# A nanobody against a Panacibacter oxidoreductase domain, substitution by substitution

The starting design is a 118-residue nanobody that sits against its target mainly through CDR2 and the neighbouring framework, with help from CDR1. The target is a Gfo/Idh/MocA-like oxidoreductase N-terminal domain-containing protein from Panacibacter, possibly just one domain of it.

Target: MDKYKNVGLIECRDHGPVLQMSETSKLNGYNIKKVYLNNNISEKEVKDQYPQAEIVNDTRSIINDALIDLVIVSSPHDADMDIVGEVLEAGKYVRVI

Starting nanobody: EVQLVESGGGLVQAGGSLRLSCAASGSTIEDSDARWYRQAPGKQRELVASIFRNGNIVYVDSVKGRFTISRDNAENTLYLQMNSLKPEDTAVYYCWDKNPSNGGKSYWGQGTQVTVSS

The two are predicted to dock like this:
Amino acid sequence: MDKYKNVGLIECRDHGPVLQMSETSKLNGYNIKKVYLNNNISEKEVKDQYPQAEIVNDTRSIINDALIDLVIVSSPHDADMDIVGEVLEAGKYVRVI
Amino acid sequence: EVQLVESGGGLVQAGGSLRLSCAASGSTIEDSDARWYRQAPGKQRELVASIFRNGNIVYVDSVKGRFTISRDNAENTLYLQMNSLKPEDTAVYYCWDKNPSNGGKSYWGQGTQVTVSS
Repeated sequence: MDKYKNVGLIECRDHGPVLQMSETSKLNGYNIKKVYLNNNISEKEVKDQYPQAEIVNDTRSIINDALIDLVIVSSPHDADMDIVGEVLEAGKYVRVI
Repeated sequence: EVQLVESGGGLVQAGGSLRLSCAASGSTIEDSDARWYRQAPGKQRELVASIFRNGNIVYVDSVKGRFTISRDNAENTLYLQMNSLKPEDTAVYYCWDKNPSNGGKSYWGQGTQVTVSS
């Protein structure tokens, strides 16, 4: 089985659509299990793009999830990099897009 | 007072290399979170690479495999080795530093211009 099947998404961009599956085509085989929105993107838009994903309201739901090995952090601002540091300290892989 | 002074920018052909330096004073790079950011004209400032005080490193996907962040603790200097440069790497590059010893305040350098021509 693909080691990175269970992926968390932390979406930090200010505007526009949540990170699209087409932008992640190089990440083929990834299953986005949880999505955290650090922005004003609608939950409906997220469910349209990632219908199987759970939308979470706390990054710890992703960071502390033992079944998630990879976290994608999309468009982080300076302050959002503390989240990246926490993910790395939890022993998970990180991709910053 | 913390000061960050970038150098090493310039004009380079696509496929070329540059090494950026960020000399720090008033902050000990070894004990800091330190980062490189860049800003192209008309775009938002974006992360390029980060080195955390515990030694963890992260790169933005667009530079992974081409750029290397490092530090020289004896010279108190942060580096960015940039290889296989592309026109889309053209930007002003900024050094960033945050040291817990300074109350967790962050500091920016004035930036150094990198221009990659085709």

All structures and binding changes here come from computational prediction, with nothing measured at the bench. Numbering runs sequentially along each chain and follows no antibody scheme.

At one end of the interface, nanobody R35 and Y37 hydrogen-bond to target D78, while R35 and L47 lie against target M81. Nanobody D33 sits near the similarly charged target D82. In the middle, F52, N56 and V58 of CDR2 cover a largely nonpolar patch formed by target V84, G85, L88 and V94. At the other end, framework V60 and D61 meet a target strand at R95 and V96. This design is the first reference, and each variant is made from the reference and compared with it.

## R35N/K98G

R35 in CDR1 hydrogen-bonds to the backbone of target D78 and rests on M81, while K98 in CDR3 has no steady partner. The variant ranks far lower, and the model cannot place it with confidence. Asparagine probably lacks the reach of arginine, though glycine may also loosen CDR3.

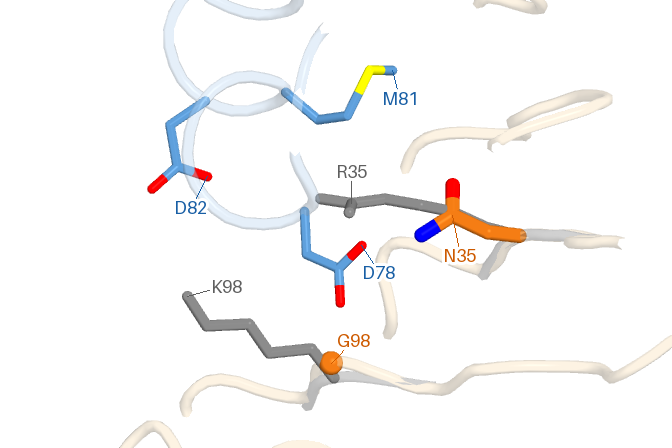
R35N/K98G laid onto the reference pose, with old side chains in gray, new ones in orange, and target D78, M81 and D82 in blue. Here and below, any dashes link polar atoms that lie close in one sampled model; the text counts only contacts that most of the models share.

## N56D

N56 in CDR2 leans on target L88, and aspartate keeps its shape while adding a charge. This is predicted to weaken binding greatly, leaving no reliable pose. A carboxylate is probably unwelcome beside a leucine and near the target's acidic E89.

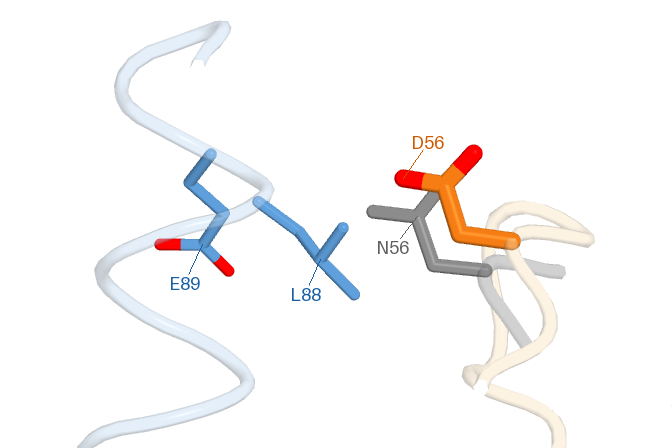
N56D beside target L88 and E89.

## K98R

Arginine replaces the CDR3 lysine, which makes no lasting contact with the target. The variant is superior by the score and becomes the reference. R98 forms a salt bridge with target D82, presumably because its longer side chain and broad guanidinium group engage the carboxylate more readily.

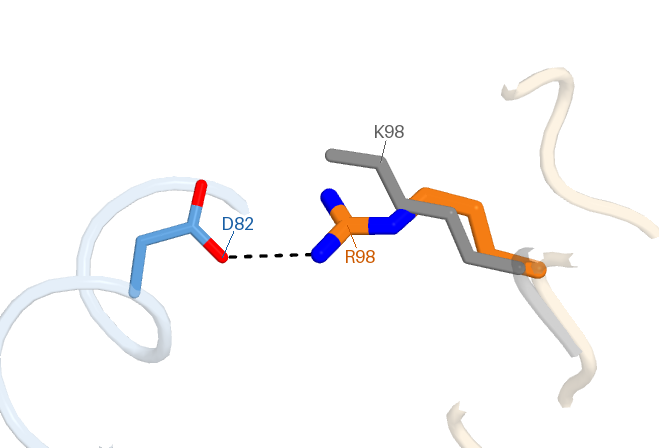
K98R with target D82.

## F52Y/N102L

F52 in CDR2 covers target V84, G85 and L88, whereas N102 in CDR3 has no regular contact. The pair is predicted to strengthen binding, and both substitutions are carried forward. Y52 keeps the ring's packing and adds hydrogen bonds to the backbone of target M81 and G85, while L102 remains uninvolved. The new hydroxyl is the likelier cause, although this variant does not isolate it.

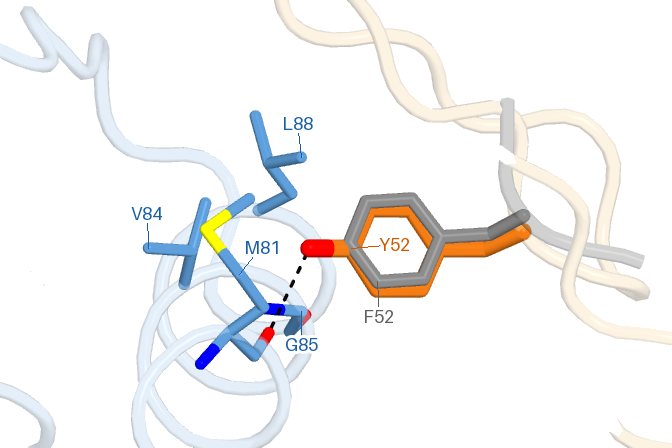
F52Y among target M81, V84, G85 and L88.

## S50F/Y59L

Both CDR2 residues make only glancing contacts, S50 with target M81 and Y59 with target V96. The variant is far inferior by the score and has no dependable pose. A light contact need not mean spare room: phenylalanine may crowd target M81, or the tyrosine may be needed to support CDR2.

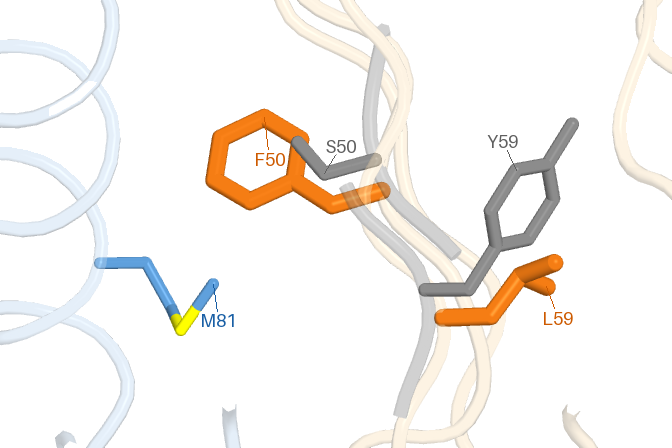
S50F/Y59L with target M81.

## Y59I/R98A

Y59 grazes target V96, and R98 holds the salt bridge to target D82. Replacing both is predicted to impair binding severely, and the placement becomes uncertain. Alanine cannot pair with an aspartate, which is a plausible cause, but isoleucine at 59 may contribute.

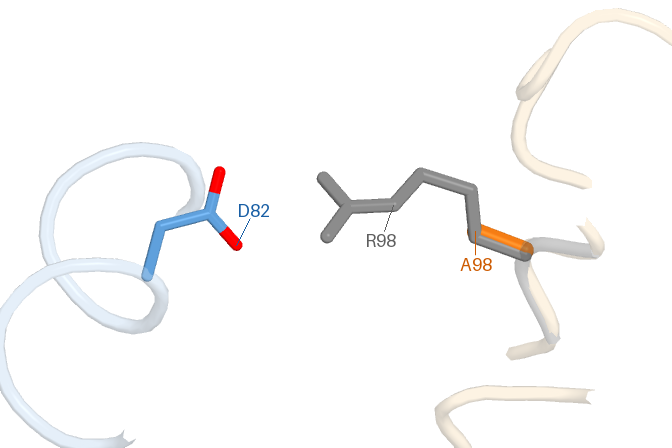
R98A laid onto the reference pose near target D82.

## I57E

I57 in CDR2 only brushes target L88. With glutamate there, the design ranks lower. E57 brushes the same leucine, so the contacts do not explain the loss, though extra negative charge may suit this acidic surface poorly.

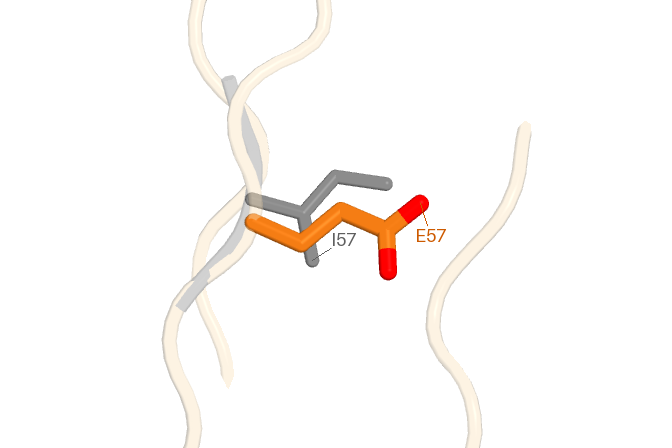
I57E, with no target residue close enough to be drawn.

## D33N/R35Y/V58T

D33 lies near target D82, R35 engages target D78 and M81, and V58 rests against target V84. The variant ranks far below the reference, with no trustworthy pose. Any relief from neutralizing D33 seems to be outweighed, perhaps by losing the arginine or by bringing a hydroxyl onto the nonpolar patch.

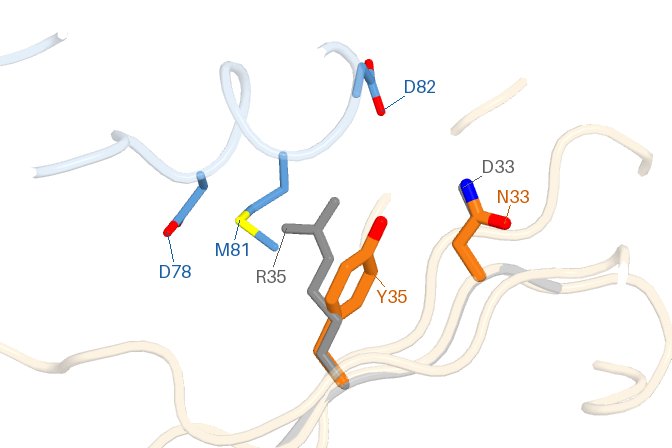
R35Y and D33N laid onto the reference pose, with target D78, M81 and D82.

## Y52T/R98T

Y52 packs and hydrogen-bonds along the target helix, and R98 pairs with target D82. Threonine at both positions is predicted to weaken binding sharply, and no convincing complex emerges. This short side chain probably supplies neither the ring's surface nor the arginine's reach, and it has no charge.

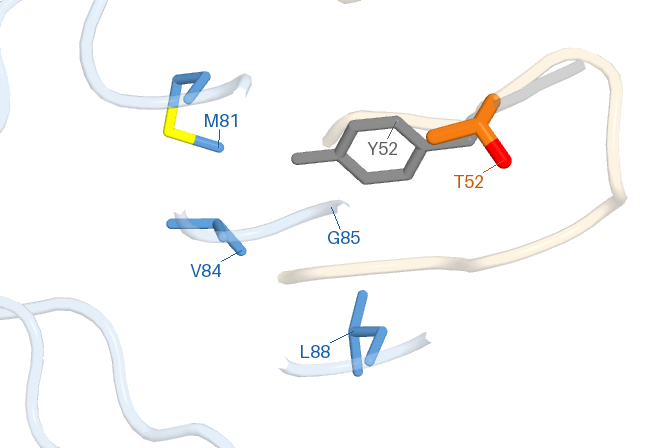
Y52T laid onto the reference pose, with target M81, V84, G85 and L88.

## R35N/Y52F/V58R

R35 contacts target D78 and M81, Y52 bonds to the backbone of target M81 and G85, and V58 touches target V84. The result is far inferior by the score, and its pose is unresolved. Phenylalanine at 52 is compatible with docking in the starting design, so suspicion falls more on shortening R35 or forcing a large charged residue into position 58.

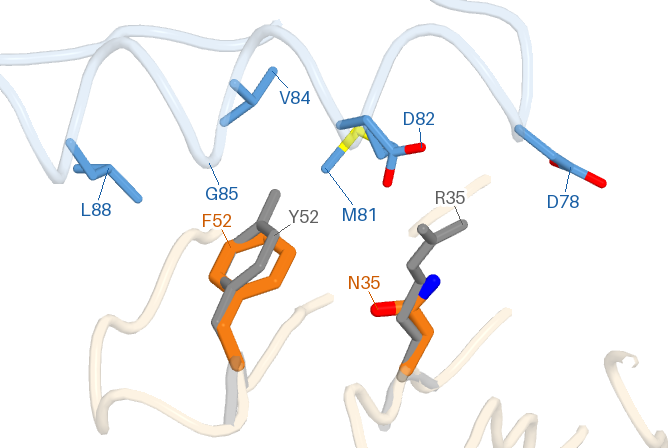
Y52F and R35N laid onto the reference pose, with target D78, M81, D82, V84, G85 and L88.

## N54K

In the reference, N54 of CDR2 hydrogen-bonds to target E89. Lysine leaves the ranking about level and is not kept. K54 makes a salt bridge with that glutamate, and nanobody N56 gains a hydrogen bond to it. The new ion pair may only just repay the cost of desolvating and ordering a lysine.

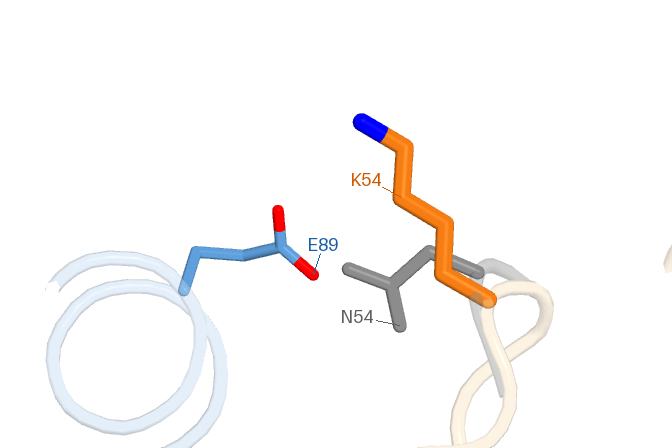
N54K with target E89.

## I57P/R98K

I57 skims target L88, and R98 pairs with target D82. The variant ranks much lower. K98 keeps the salt bridge here, but P57 has no steady contact, and hydrogen bonds disappear from Y52 to target G85, from N54 to target E89 and from D61 to target V96. That spread suggests proline distorts the CDR2 backbone, although lysine has already ranked below arginine at 98.

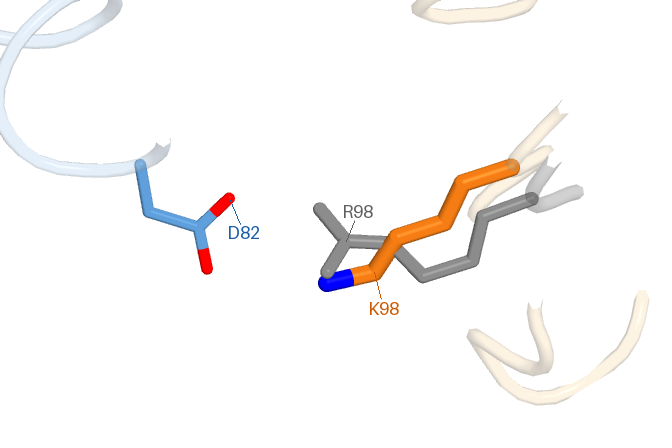
R98K with target D82.

## D33N/Y59W/R98T

D33 and R98 both lie near target D82, with like and opposite charge respectively, while Y59 lightly touches target V96. The combination is predicted to impair binding greatly and cannot be docked reliably. Losing the salt bridge is again a reasonable explanation, with the bulk of tryptophan as another.

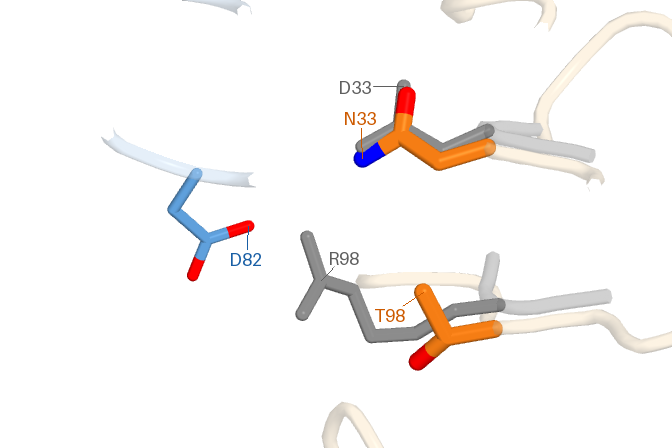
R98T and D33N around target D82.

## T28N/A34V/W96A

T28 and A34 in CDR1 and W96 in CDR3 all lack steady target contacts. The variant ranks higher, and all three substitutions pass into the reference. N28 and V34 still have no steady partner, and A96 just reaches target D78.

The larger changes are among their neighbours. R35 trades its backbone hydrogen bond for a salt bridge with target D78, while nanobody R45 loses its own bridge to that residue. Nanobody L47 gains packing against target V96, and K64 comes near the like-charged target R95. Removing the tryptophan may give R35 room to reorient, but the three effects cannot be separated.

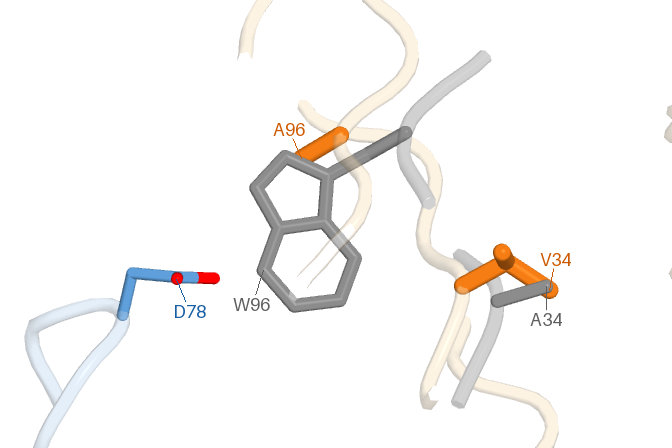
W96A and A34V with target D78.

## V58T/R98Y

V58 sits on target V84, and R98 now lies against target A79 and D82 while keeping its salt bridge. Predicted binding is much weaker, with no well-defined pose. Tyrosine offers bulk without positive charge, and threonine makes a nonpolar contact more polar, so either could be responsible.

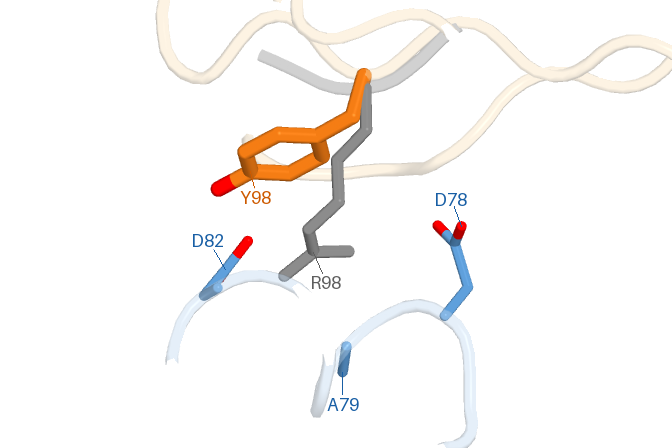
R98Y laid onto the reference pose, with target D78, A79 and D82.

## R98Q/S106I

In CDR3, R98 pairs with target D82 and S106 hydrogen-bonds to target D78. This variant is far inferior by the score, and the model is unsure where it sits. Glutamine is neutral and isoleucine has no hydroxyl, so the loop probably loses its hold on both aspartates.

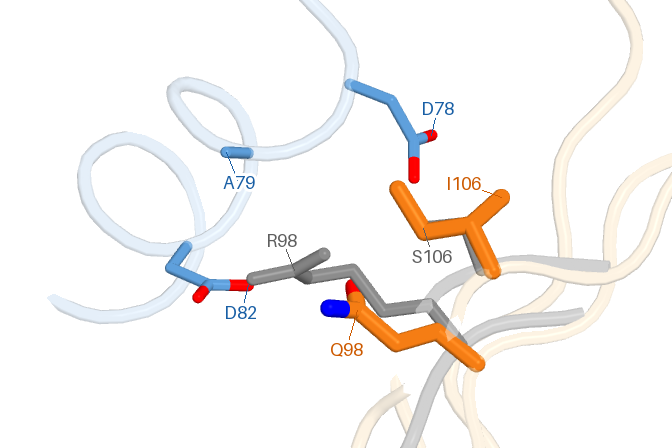
R98Q/S106I laid onto the reference pose, with target D78, A79 and D82.

## R35N/S106H

R35 bridges to target D78 and rests on M81, while S106 bonds to the same aspartate. The variant ranks lower, and the pose shifts. N35 scarcely reaches target M81, whereas H106 packs against it and hydrogen-bonds to target D82. Nanobody Y37 leaves target D78 for H77 and M81, nanobody Q44 bonds to target D14, and D33 moves away from target D82. The new contacts apparently fail to make up for releasing target D78.

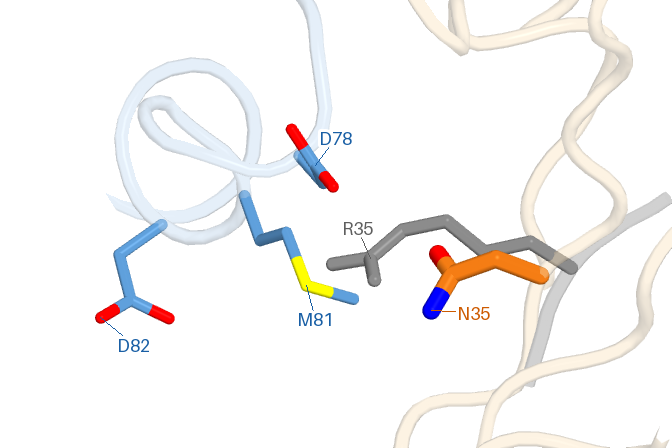
R35N with target D78, M81 and D82.

## The final design: T28N/A34V/F52Y/W96A/K98R/N102L

The best design carries these six substitutions, ranks far above the start and has a confidently predicted interface.

Final nanobody: EVQLVESGGGLVQAGGSLRLSCAASGSNIEDSDVRWYRQAPGKQRELVASIYRNGNIVYVDSVKGRFTISRDNAENTLYLQMNSLKPEDTAVYYCADRNPSLGGKSYWGQGTQVTVSS

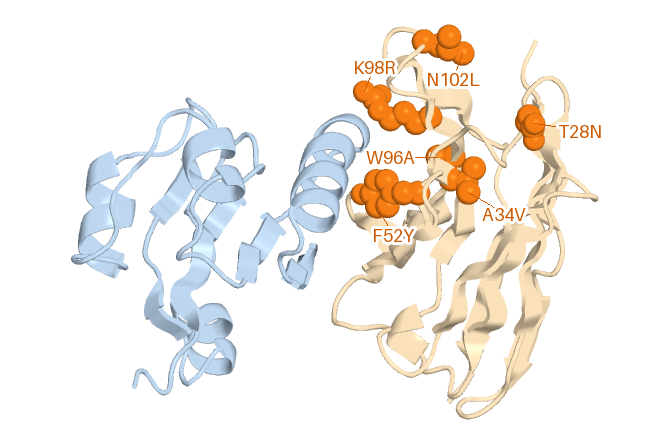
The final complex, with the target in pale blue, the nanobody in pale orange and side chains that differ from the start as orange spheres.

## What this target wants from a binder

The predictions favor long, positively charged side chains facing the target's aspartates: R35 for D78 and R98 for D82, with nanobody Y37 and S106 adding hydrogen bonds to D78. Arginine over lysine at 98 is the one gain isolated by a single substitution. Every variant that removes either arginine ranks lower, though each also carries other changes. A small residue at 96 may help this region.

Along the target helix, the predictions favor tyrosine at 52, whose ring covers target V84, G85 and L88 while it also hydrogen-bonds to the backbone. Nonpolar L47, V58 and V60 complete the nanobody's packing, and D61 holds the target strand at R95 and V96.

They disfavor acidic residues at 56 or 57 and, less certainly because the substitutions come in combinations, proline at 57, bulk at 50, polar or charged residues at 58 and replacement of Y59. Added positive charge is no guarantee of better predicted binding, since a new salt bridge to target E89 leaves the ranking about where it was.